# A minibinder interface on a RimJ/RimL N-acetyltransferase

The starting design is a helical minibinder of 70 residues that rests its first two helices, and the loop between them, against a RimJ/RimL family protein N-acetyltransferase from *Geodermatophilus saharensis*. All structures and effects described here come from computation, not from experiment.

Target sequence: MTSLTTDRLLLRPLTEADLPELHRGVWSDPAVTWDGVARTPDQSRDRLRDAVEHWHRHGFGMWAAVRRDTGELCGFGGLQRLEGGDEVEVGYYLSRSCWGSGLGTEIAREALRHGFEDLHLDRVVAVVRPGNDASRRVLAKAGMRFDHQARHYDADVEVWVARPQPCNEGR

Starting design: SPEEAMRRLVEAANPAALEYSLYYFREEAESMSEEERRESLERIRRLPEEYPDKFSPEQRRILAAFLEEQ

The two are predicted to dock like this:
């Protein structure tokens, strides 16, 4: 089982015990959800169960993001299969109390490092709704670049991409 | 549930998924009766025979090591 660390976070695999804090801090807060809709407790349980099953099936997934200095569960983020397909996407969702200090960037950078170095992925994508400048800044800081527009999750999105860095070669 | 635990072990796509599923089983087993736990471990022992195409050599080693520690 893989836990990772960043400067300020412990990233550990999600478990169903995380439900109360993730419902309160993430899924019941429309400012934090992907589509601006608060989830019911049953909907939150189903989403967390799906994230746990991703770990069981694939051996990677979304991490609980825990502040190392306080033990606060700030939210979750990491890697998952895009709509259950072959592409791997990076994403993160942080409670509002944890915004504005660069924790999203820490998660995205560590997720990309893990995907390339530990999982040996050829690339990682991210999907961003139009107008989400905060997410674009995080993705750019993590080294991702806009690639194309598409439809995912029943929405028009931007697809951003990162690839492993090749070694420089002499001429 | 015991059935869900077995499904997760069989459906693990790679060694890391199997390791996560065994860790998760160990956590769930703390609330099982001794009879339930013993029965579940015997089912795990038989999984490679019941599903010979589902477990790579590395996954078989992981299962064997886990069972030995129980």

On binder helix 1, E4 forms a salt bridge with target R49, R7 and R8 with target E53, and E11 with target R57. The binder's loop hydrogen-bonds to the backbone of target R57 and H58, at the end of a helix. Binder helix 2 lays Y20, Y23 and Y24 across a surface formed by that target helix (V52, W55, H56) and the target's N-terminal region (M1, P13, T15). Each round mutates the parent, the best binder design so far.

## The loop and the face of helix 2

Round 1 introduces A16G and E35A. Binder A16 rests on target G59, while E35, in helix 3, has no lasting target contact. The variant comes out ahead in the prediction and becomes the parent. G16 only grazes G59, but binder Y20 now reaches target V52, and Y23 meets target T15 and hydrogen-bonds to the P13 backbone. Binder R7 loses its salt bridge and A13 its backbone hydrogen bond. Removing a methyl group may let helix 2 settle differently, although neither mutation is tested alone.

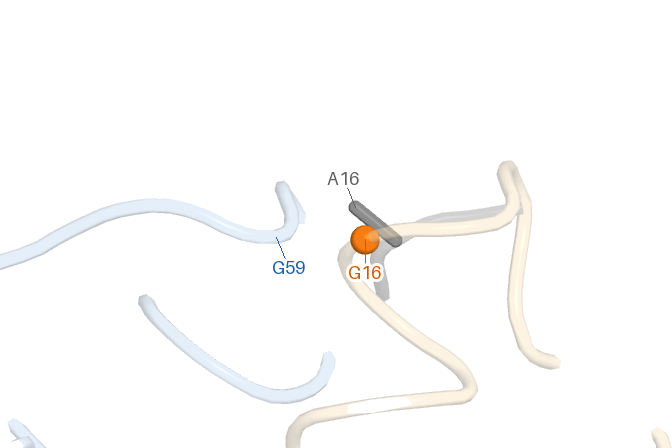
A16G beside target G59, with the old side chain in gray, the new residue in orange and the target in blue. The close-ups each come from a single predicted structure, whose polar contacts are dashed; the text goes by what most predictions agree on, which may be fewer bonds.

Round 2 pairs N14Q with Y23F. Binder N14 hydrogen-bonds to the backbone of target H58, and Y23 to that of P13. Predicted affinity decreases. Q14 keeps its bond, whereas F23 still lies against target P13 and T15 but cannot hydrogen-bond, making the missing hydroxyl the likelier cause.

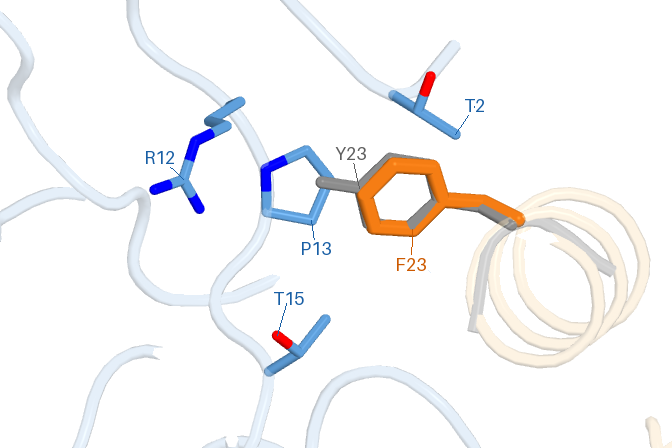
Y23F near target R12, P13 and T15.

Round 3 combines A17K, Y24W and E27S. Binder A17 skims target residues W55 to G59, E27 brushes target T15, and Y24 covers target T15, E16, V52 and H56, hydrogen-bonding to E16. The set is predicted to impair binding severely. Each new side chain makes a hydrogen bond, yet W24 leaves target V52, and binder N14 and S21 lose their bonds. Extra bulk at 17 or 24 may displace these neighbours.

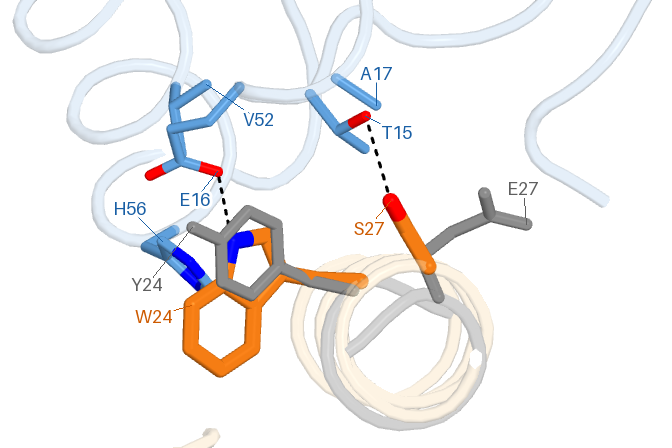
Y24W and E27S with target T15, E16, V52 and H56.

Round 4 tests N14P, A17V, E19K and Y23F. Binder N14, E19 and Y23 bond to the target backbone at H58, M1 and P13, respectively, and A17 sits by the end of the target helix. The variant comes out far behind in the prediction, with no reliable placement on the target. Proline and phenylalanine lack the groups that made those bonds, which may contribute.

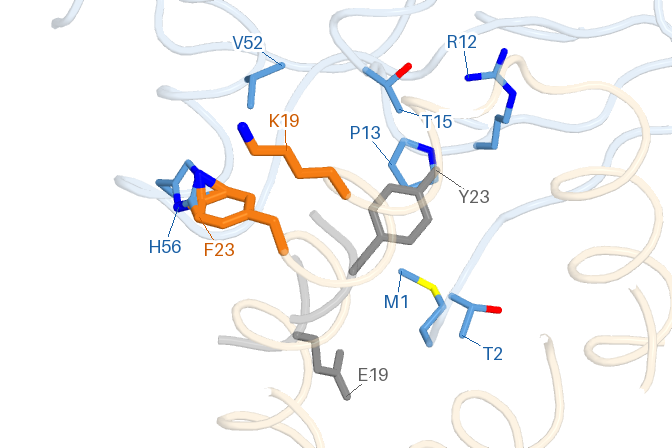
Y23F and E19K near target M1, T2, P13 and T15.

## The side chains around target H56

Round 5 makes R8M, Y20Q, Y24E and E27K. Binder R8 pairs with target E53, E27 lies near target T15, and R8, Y20 and Y24 surround target H56. Predicted affinity decreases sharply, and the binding geometry becomes uncertain. Losing both rings along with the salt bridge plausibly strips away much of the interface.

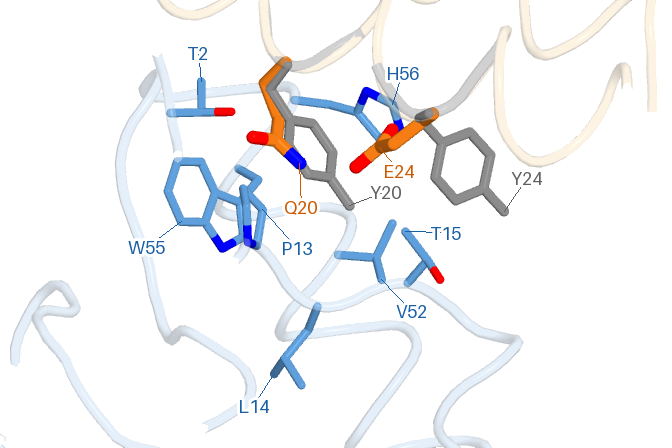
Y20Q and Y24E, overlaid on the parent's pose, near target P13, V52, W55 and H56.

Round 6 brings E4T, R8K and Y20F. Binder E4 lies near the like-charged target E53, with which R8 pairs. Y20 nestles among target P13, V52, W55 and H56 and hydrogen-bonds to the L14 backbone. These mutations are predicted to diminish binding greatly. T4 makes no stable contact, K8 preserves the salt bridge and F20 the packing, but the hydrogen bonds from binder positions 8, 20, 23 and 24 disappear. Matching charge and ring shape thus seems insufficient, perhaps because the original polar groups align the helices.

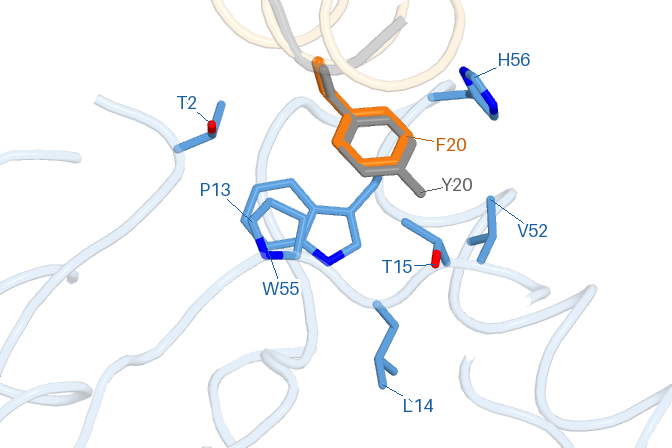
Y20F among target P13, L14, V52, W55 and H56.

Round 7 applies Y20K, S21W and Y24M. Both binder tyrosines lean on target H56, and S21 hydrogen-bonds to it. The combination is predicted to be very harmful, and no dependable model of the complex emerges. Flexible chains probably replace the rings poorly, and tryptophan may not fit where serine sits.

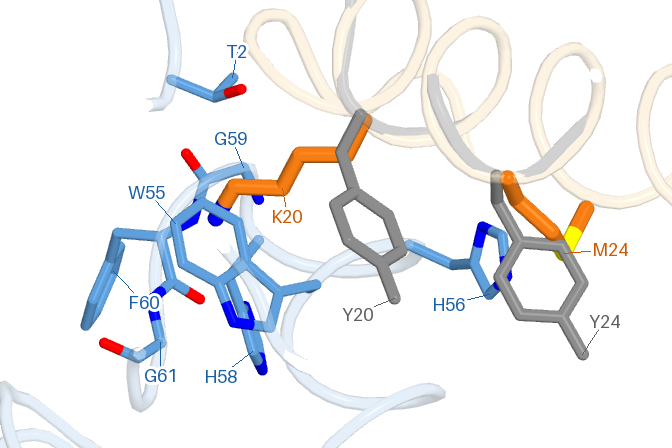
Y20K and Y24M, superposed on the parent's pose, near target W55, H56 and G59.

Round 8 makes S21T and Y24K, changing the serine bonded to target H56 and the ring that spans target T15, E16, V52 and H56. The variant comes out behind in the prediction. T21 adds a bond to the H56 backbone, and binder R7 and A13 regain their starting interactions. However, K24 touches only H56, and binder E19 and Y20 lose their bonds to the target backbone. The ring at 24 may help hold helix 2 against the target's N-terminal region.

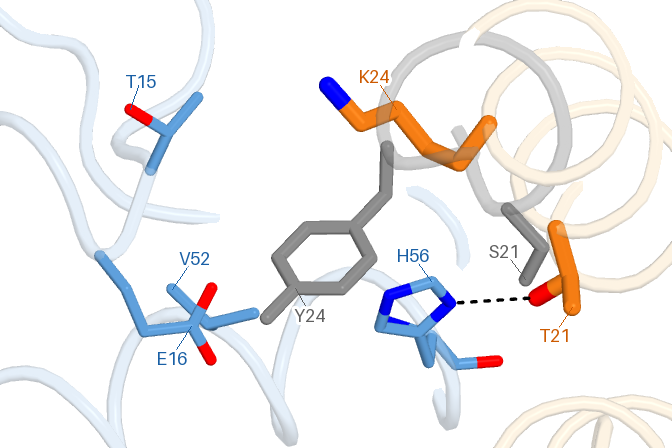
Y24K and S21T with target T15, E16, V52 and H56.

## The start of helix 2

Round 9 introduces A17S, E28M and Q59F. Binder A17 only lightly contacts the end of the target helix, and E28 and Q59 have no consistent target partner. The mutations are predicted to boost binding, and all are carried forward. S17 hydrogen-bonds to the backbone of target H56, R57 and G59, while M28 and F59 stay off the interface. Helix ends expose unpaired backbone groups that suit a small hydroxyl, so serine is the likeliest contributor, though it is not isolated.

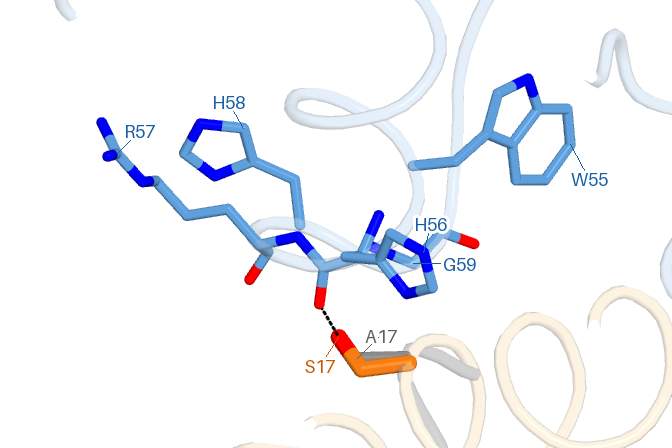
A17S beside target H56, R57 and G59.

Round 10 tests N14R, G16L, E19D and E27K. Binder N14 and E19 bond to the backbone of target H58 and M1, G16 grazes target T2 and G59, and E27 grazes T15. Predicted affinity decreases steeply, and the binder cannot be placed with confidence. Leucine may crowd the target, while longer arginine and shorter aspartate may miss the backbone partners.

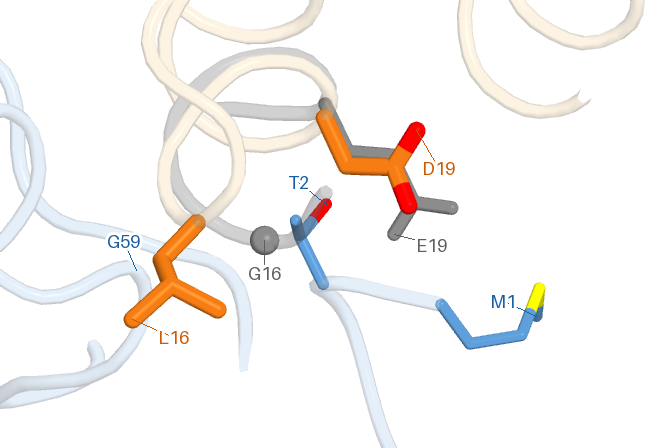
E19D and G16L, overlaid on the parent's pose, with target M1, T2 and G59.

Round 11 combines E19I and Y23M, replacing the binder side chains bonded to the backbone of target M1 and P13. The pair is predicted to impair binding strongly and yields no trustworthy pose. Neither nonpolar replacement can reproduce those bonds, suggesting that this edge depends on polar anchors.

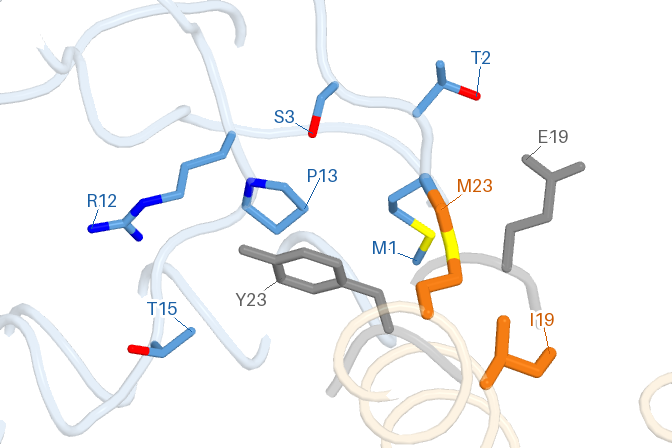
Y23M and E19I near target M1, P13 and T15.

## Helix 1 and its surroundings

Round 12 makes R8T, N14L, E19Q and Y20R. Binder R8 pairs with target E53, and the other residues bond to the target backbone at H58, M1 and L14. The variant comes out far behind in the prediction. Its orientation is unresolved, so the loss of the salt bridge, the N14 amide and the Y20 ring all remain possible causes.

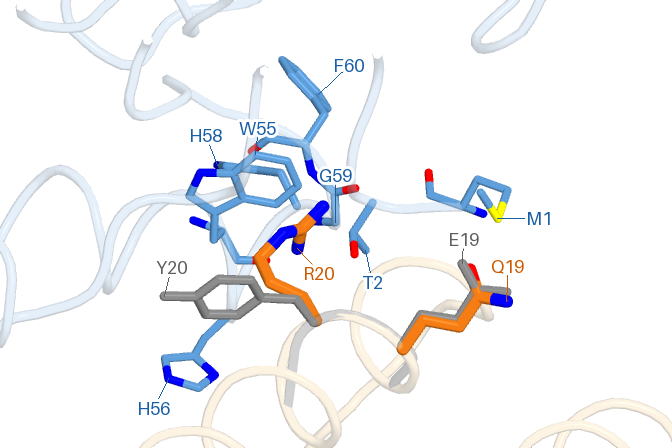
Y20R and E19Q, superposed on the parent's pose, near target M1, W55 and H56.

Round 13 pairs R8H with E19Y. Binder R8 contacts target E53 and H56, and E19 bonds to the backbone of target M1. The change is predicted to be harmful. H8 hydrogen-bonds to H56 but forms no salt bridge, and Y19 merely brushes target M1 and T2. Either lost interaction could account for the decline.

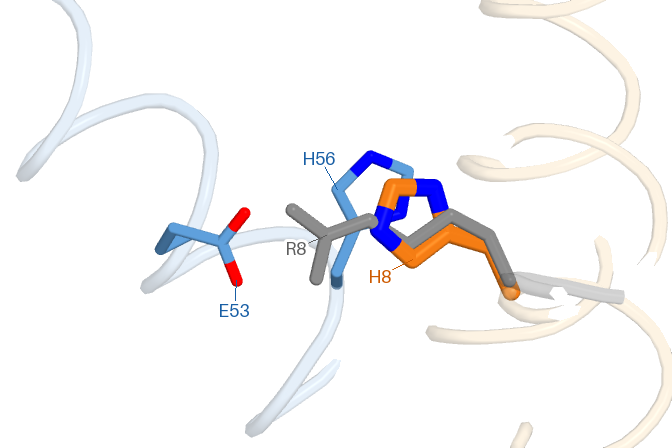
R8H with target E53 and H56.

Round 14 introduces A5L and M6I in helix 1, E30K in helix 2 and E68A in helix 4. None of the old residues contacts the target persistently. Predicted affinity increases, and this variant becomes the parent. The new residues also lie off the interface, so contacts do not explain the gain; an effect on the binder's fold or net charge is possible.

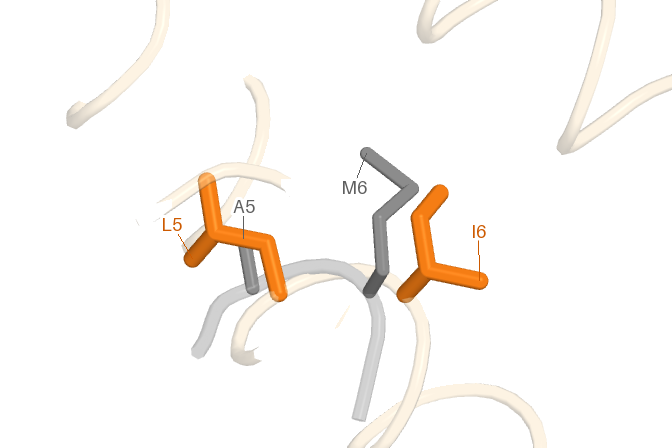
A5L and M6I, with no target residue near enough to show.

Round 15 tests R8K, N14D, S17H and Y24Q. Binder R8 engages target E53 and H56, N14 and S17 bond to the backbone at the target helix's end, and Y24 reaches from target T15 to H56. The set is predicted to diminish binding drastically, leaving no well-defined complex. Histidine may be too large for the serine's niche, and glutamine offers less packing surface than tyrosine.

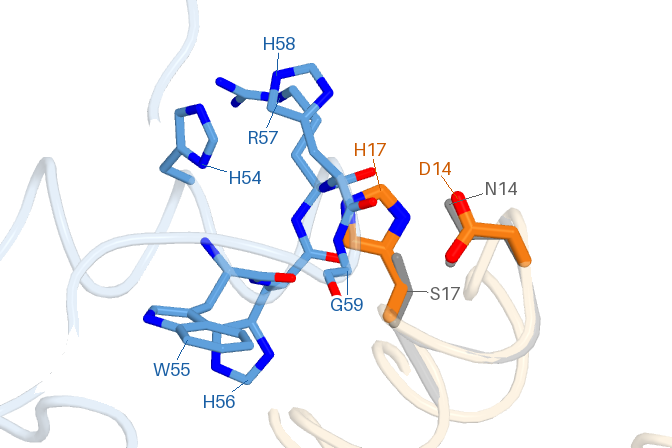
S17H and N14D, overlaid on the parent's pose, near target H56, R57, H58 and G59.

## The interface as a whole

The best design, from round 14, comes out far ahead of the start in the prediction, with a confidently modelled interface. It carries A5L, M6I, A16G, A17S, E28M, E30K, E35A, Q59F and E68A.

Final design: SPEELIRRLVEAANPGSLEYSLYYFREMAKSMSEAERRESLERIRRLPEEYPDKFSPEFRRILAAFLAEQ

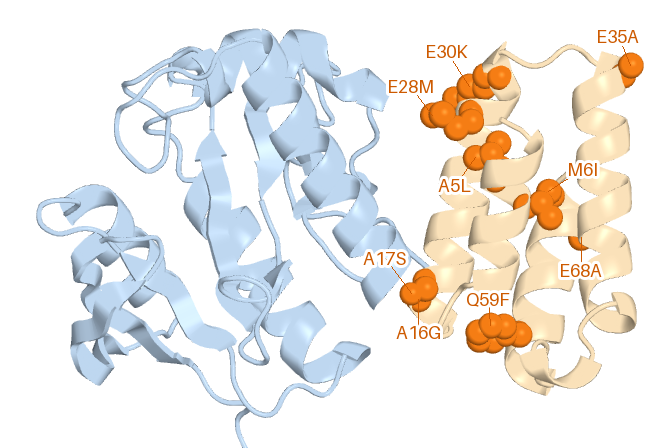
The final complex, with the target pale blue, the binder pale orange and side chains that differ from the start as orange spheres.

The predictions favor a binder that surrounds target H56 and hydrogen-bonds to the exposed backbone nearby. Tyrosines at binder positions 20, 23 and 24 supply rings for packing and hydroxyls for bonding to target L14, P13 and E16, respectively. Binder R8 pairs with target E53, while N14 and E19 offer polar groups of suitable reach to the backbone of target H58 and M1. Where helix 2 approaches closely, small residues are preferred: glycine at 16 and serine at 17 and 21.

Because the mutations come in groups, these preferences are inferences. Within that limit, the predictions argue against adding bulk at the small positions, removing the tyrosines' rings or hydroxyls, and exchanging polar anchors for hydrophobic side chains.